Side-chain substitutions in a minibinder against an Aeromonas HPt domain-containing protein

The binder covered a largely helical surface of an HPt domain-containing protein from Aeromonas, where a hydrophobic stretch was bordered by polar and charged side chains. The 67-residue design laid its first helix along that stretch and its third helix against a basic edge. All structures and binding changes described here were computed, and none was observed experimentally.

Target sequence: MYMKEDVILFLTELKIKTDEFDSIINNGIKKNAGNPDTEIQSLIASLDDVKNAIFNANAIISSILIKYSENDLSAIVGIDDEINNLTRFEEVIHKMKGPLVAIFNN

Starting binder sequence: MKAKKFIRLLAIILQTNAVVLSIPHFLSSKGAKDMTPEEREELEEIKEEGNEIPDKAEDELDELLKE

Modelled complex:
Amino acid sequence: MYMKEDVILFLTELKIKTDEFDSIINNGIKKNAGNPDTEIQSLIASLDDVKNAIFNANAIISSILIKYSENDLSAIVGIDDEINNLTRFEEVIHKMKGPLVAIFNN
Amino acid sequence: MKAKKFIRLLAIILQTNAVVLSIPHFLSSKGAKDMTPEEREELEEIKEEGNEIPDKAEDELDELLKE
């Protein structure tokens, strides 16, 4: 059974963490945009796939947050699967934030 | 080389997670009750990808981070 306040807080915090993750990527790309090293430019190109995934996830999280805010959670079909998937996504960005920052800081 | 492998694995994991996130959200707008057998099979395939490929990529990522 889900408490609405707890789920909304989880999603609000997840959206902040996702935005922070995206910001780290954007700053890393900006820092290296003028670097003529082909391996660095290849790395930046690979980050585009990560940015697209984050963008898509962020849009979906925003839609879900609105859905949970506007409805009784007991009436939402598939909420258990949805929360499990959101939890898995949170675990990945939480675990990978440090390594991602390390890549850009040398 | 490690940074590029890290990013490729991360992209695979996050792209797959985003696809899996979209399935329940999409279905909540259509009513899952009317799902055809073909639609159910497609969902099972996506769930398999959602569990199998990211699990292997996470294992490789974990090994990479130990270095």
């Amino acid at each position: 059974m889900y408490m609405k306040e707890d789920v909304i807080l989880f999603l609000t915090e997840l959206k902040i963490k996702t935005d922070e993750f995206d910001s780290i990527i954007n700053n890393g790309i900006k820092k290296n945009a003028g670097n003529p090293d082909t391996e660095i430019q290849s790395l930046i190109a690979s980050l585009d796939d990560v940015k697209n995934a984050i963008f898509n996830a962020n849009a979906i999280i925003s839609s879900i947050l609105i859905k949970y805010s506007e409805n009784d959670l007991s009436a939402i079909v598939g909420i258990d699967d949805e929360i499990n998937n959101l939890t898995r996504f949170e675990e990945v960005i939480h675990k990978m934030k440090g390594p991602l920052v390390a890549i850009f800081n040398n | 080389m490690k940074a590029k492998k890290f990013i490729r694995l991360l992209a695979i994991i996050l792209q797959t997670n985003a696809v899996v996130l979209s399935i329940p959200h999409f279905l909540s707008s259509k009513g899952a009750k009317d799902m055809t057998p073909e639609e159910r099979e497609e969902l099972e395939e996506i769930k398999e990808e959602g569990n199998e490929i990211p699990d292997k990529a996470e294992d490789e990522l974990d090994e990479l981070l130990k270095e």

Each variant was made from, and compared with, the best design so far, called the template. Residues belong to the binder unless labelled as the target's.

E58D shortened a helix 3 glutamate that formed a salt bridge with target R88. The variant was predicted to perform worse than the template. It yielded no reliable model of the complex, though aspartate may have been too short to place the same charge well.

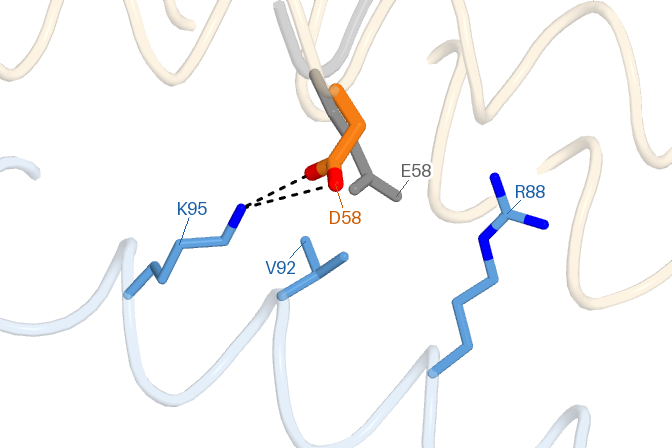
E58D beside target R88, V92 and K95, with the old side chain in gray, the new one in orange and target residues in blue. The close-ups each come from a single predicted structure, whose polar contacts are dashed; the text goes by what most predictions agree on, which may be fewer bonds.

L14M replaced a helix 1 leucine that rested against target I54, F89 and V92. With this substitution, the binder was expected to bind less well. Its placement became uncertain; flexible, unbranched methionine perhaps fitted this hydrophobic patch less snugly.

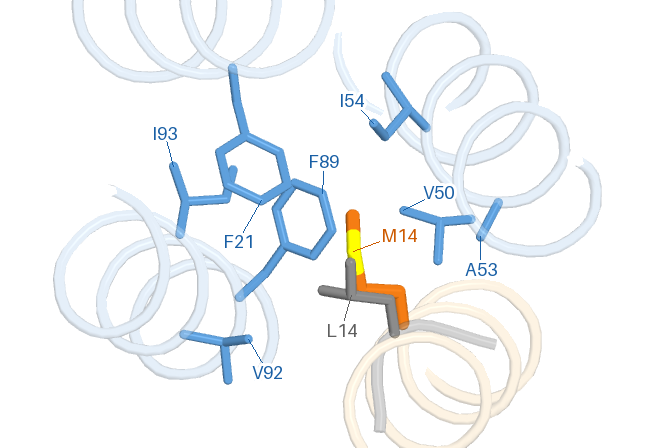
L14M among target I54, F89, V92 and I93.

D55E lengthened a helix 3 aspartate that also paired with target R88. It left the binder about as potent as the template in the prediction. The glutamate only grazed that arginine, suggesting that this salt bridge contributed little.

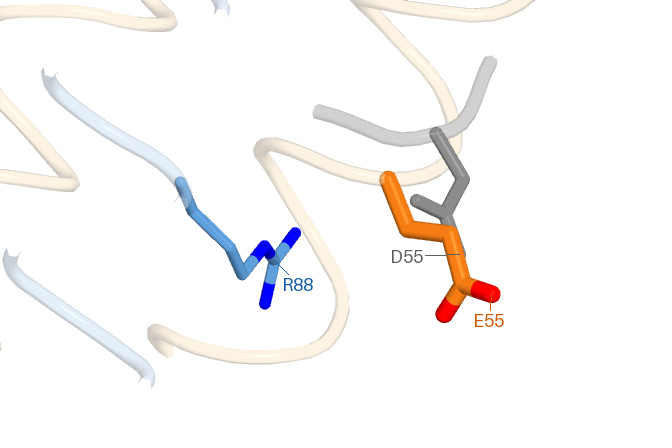
D55E next to target R88.

S28R replaced a helix 1 serine that hydrogen-bonded to target K67. Predicted engagement with the target was enhanced, and the variant became the template. The arginine hydrogen-bonded to the backbone of target S74, A75 and V77, lay against target G78 and I79, and formed a salt bridge with target E82. Its long reach and several hydrogen-bond donors probably suited a loop offering backbone oxygens beside an acidic side chain.

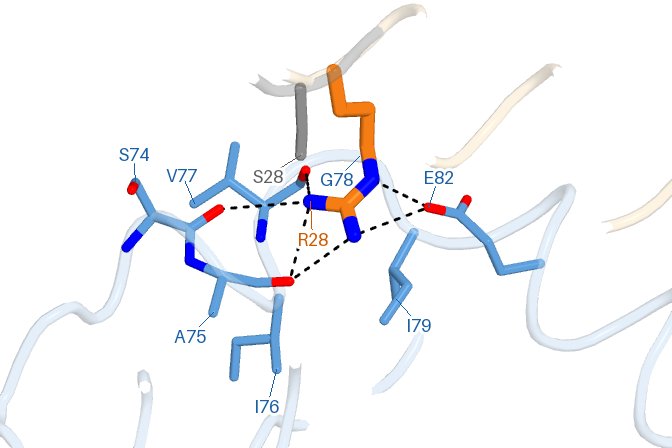
S28R beside target S74 to I79 and E82.

L21Y+R28K changed that arginine together with a helix 1 leucine nestled among target A57, I60, E82, N85 and L86. Computed binding fell sharply against the template. No dependable arrangement emerged. Tyrosine may have crowded the site, or lysine may have lacked arginine's hydrogen-bonding capacity, but the pair did not separate these effects.

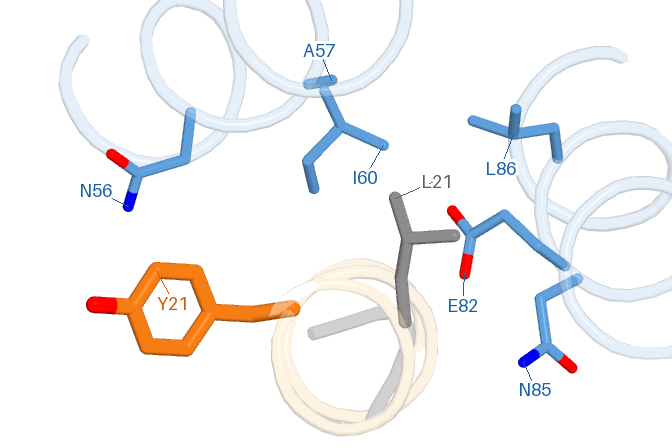
L21Y among target A57, I60, E82, N85 and L86.

L21F altered the same leucine alone, at its contacts with target A57, I60 and L86. The variant was predicted to perform far worse than the template. Again the complex could not be modelled with confidence. Since phenylalanine is also hydrophobic, the rigid ring's size or shape was the likely obstacle, which could apply to tyrosine too.

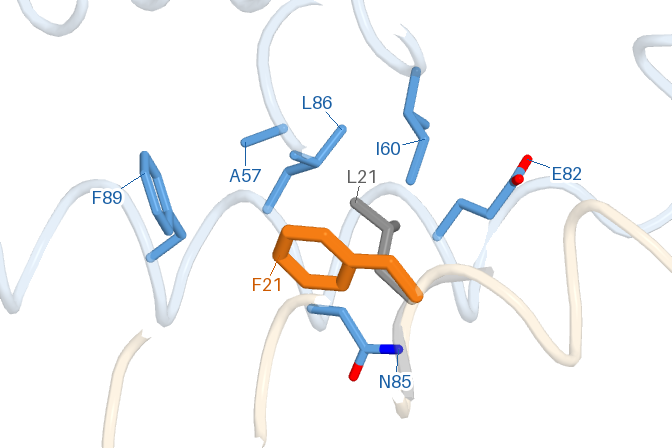
L21F among target A57, I60, L86 and F89.

A18R+S22A changed two small helix 1 residues: the alanine brushed target A53, N56 and A57, and the serine brushed target I60. With both made, the binder was expected to bind much less well. The model offered no trustworthy placement. Arginine may have lacked room where the helices approached, although neither substitution was tested alone.

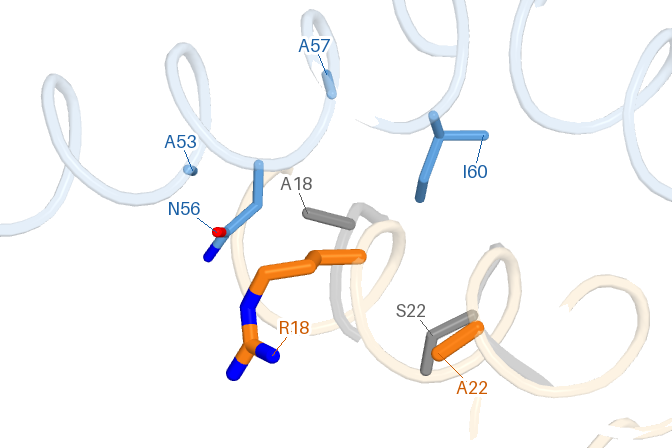
A18R+S22A facing target A53, N56, A57 and I60.

P24Q replaced a helix 1 proline lying against target D81 and E82. It made the binder more potent in the prediction and joined S28R in the template. Glutamine kept both contacts and added hydrogen bonds to target N85 and the backbone of target D81. An amide plausibly suited this polar rim, and removing a proline may also have steadied the helix.

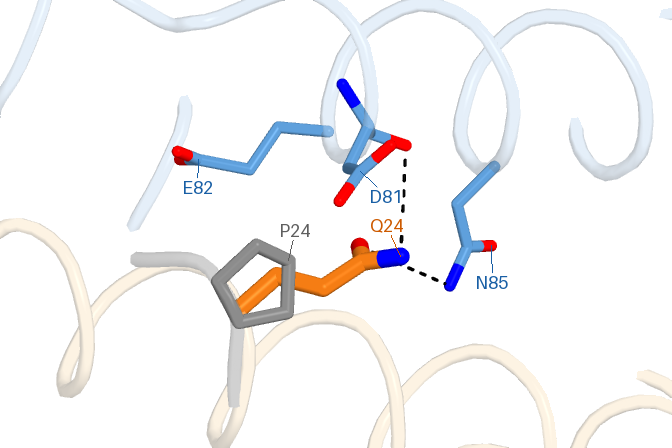
P24Q beside target D81, E82 and N85.

I7V trimmed a helix 1 isoleucine that contacted target L43, S46, L47 and I103. Predicted engagement was preserved. Valine lost target I103 but kept the other contacts, which apparently sufficed.

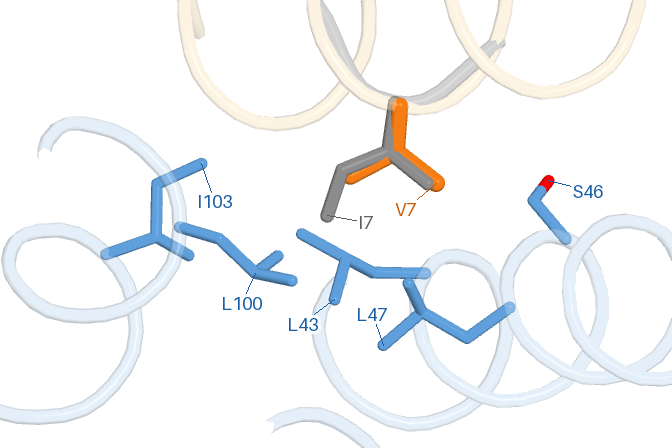
I7V near target L43, S46, L47 and I103.

R28A removed the arginine that held the target's loop backbone and paired with target E82. Computed binding dropped steeply relative to the template. Alanine touched only target V77, and nearby Q24 lost its hydrogen bonds as well. The arginine therefore seemed to anchor this whole end of the helix.

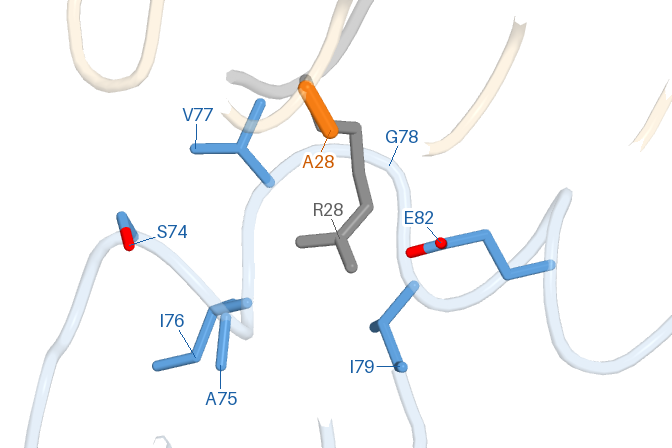
R28A beside target S74 to I79 and E82.

Q15K+D62E changed a helix 1 glutamine resting on target D49 and a helix 3 aspartate paired with target K95. The variant was predicted to perform on par with the template. Lysine added a salt bridge to target D49, and glutamate kept the one to target K95. The new charge pair may have gained little because water competes for such interactions at an interface's edge.

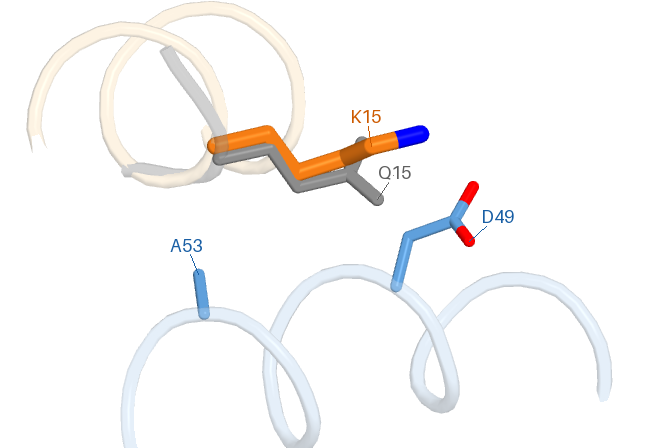
Q15K near target D49 and A53.

D55Y put an aromatic ring in place of the aspartate paired with target R88. The binder was expected to bind equally well. Tyrosine lay against the arginine without a salt bridge. As with D55E, this suggested that the charge pair at position 55 was dispensable.

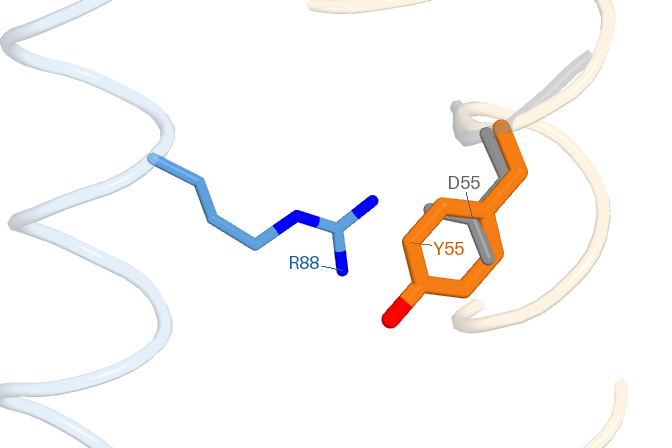
D55Y next to target R88.

H25I replaced a helix 1 histidine that contacted target I60 and I64 and hydrogen-bonded to target E82. It rendered the binder far less potent in the prediction. Isoleucine still touched target I64 and E82 but lost target I60 and the hydrogen bond, while A18 and L21 also lost contacts. Histidine probably served both sides of this boundary between hydrophobic and acidic surface.

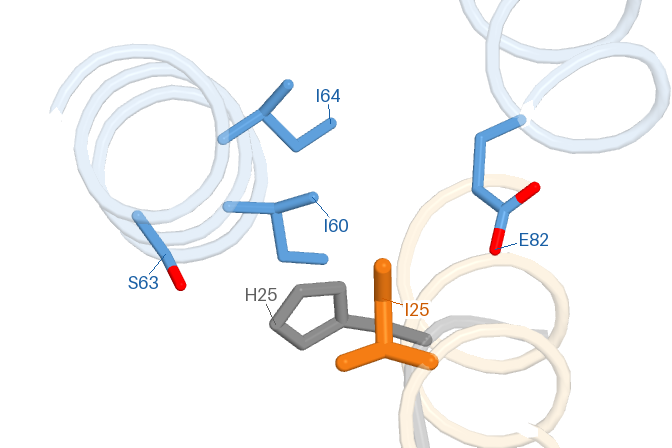
H25I among target I60, S63, I64 and E82.

Q15Y enlarged the glutamine that rested on target D49. Predicted engagement stayed about the same. Tyrosine touched the same aspartate and found no further partner, so the ring seemed to be merely tolerated.

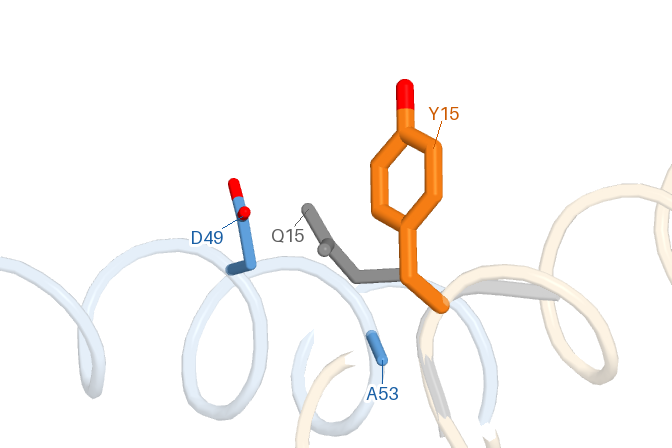
Q15Y near target D49 and A53.

N17I+P54A changed a helix 1 asparagine whose backbone hydrogen-bonded to target N85 and a helix 3 proline that skimmed target R88. Computed binding rose greatly, and both substitutions entered the template. Isoleucine kept the backbone bond and packed against target R88 and F89, while the alanine's backbone hydrogen-bonded to target R88. E58 also gained a salt bridge with target K95. Added hydrophobic burial and a more regular helix 3 were both plausible causes, and neither was isolated.

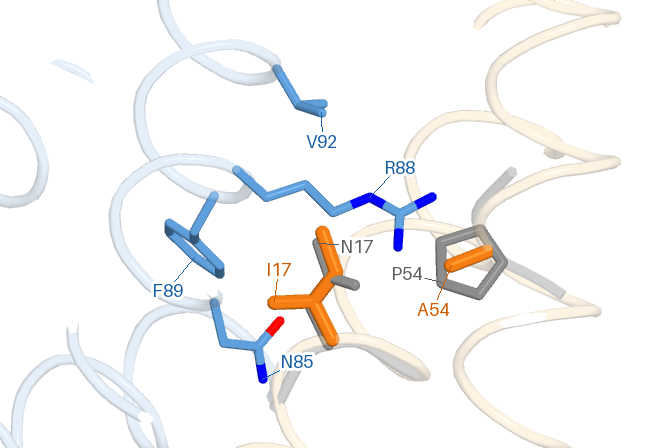
N17I+P54A near target N85, R88, F89 and V92.

Q15M substituted methionine for the glutamine against target D49. The variant was predicted to match the template. Methionine kept that contact, consistent with a position indifferent to the chemistries tried.

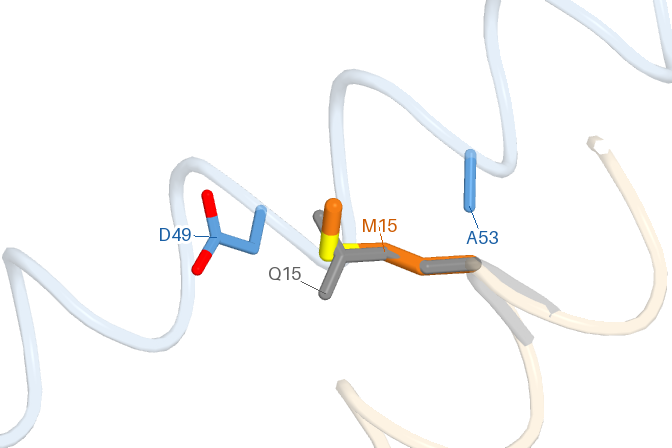
Q15M near target D49 and A53.

The best design carried N17I+P24Q+R28 in helix 1 and P54A in helix 3, the arginine coming from S28R. It was predicted to bind far better than the starting design, with a confidently modelled interface.

Final binder sequence: MKAKKFIRLLAIILQTIAVVLSIQHFLRSKGAKDMTPEEREELEEIKEEGNEIADKAEDELDELLKE

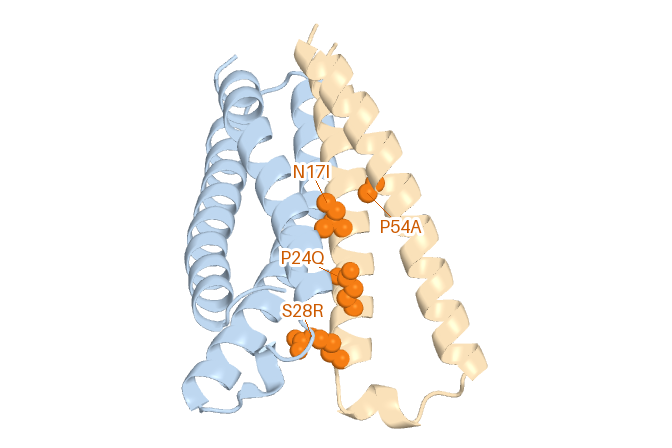
The final complex, with the target in pale blue, the binder in pale orange and side chains differing from the start as orange spheres.

Overall, the predictions favored aliphatic side chains along the middle of helix 1: leucine at 14 against target F89 and V92, leucine at 21 against target A57, I60 and L86, and isoleucine at 17, introduced together with alanine at 54. Toward the end of that helix they favored hydrogen-bonding residues, namely glutamine at 24 for target D81 and N85, histidine at 25 for target E82, and arginine at 28 for target E82 and the adjacent loop backbone. On helix 3, they preferred glutamate at 58, facing target R88 and K95. Positions 15 and 55 accepted varied side chains, and position 7 accepted valine.

The predictions argued against methionine at 14, aromatic rings at 21, isoleucine at 25, short side chains at 28, aspartate at 58 and the A18R+S22A pair.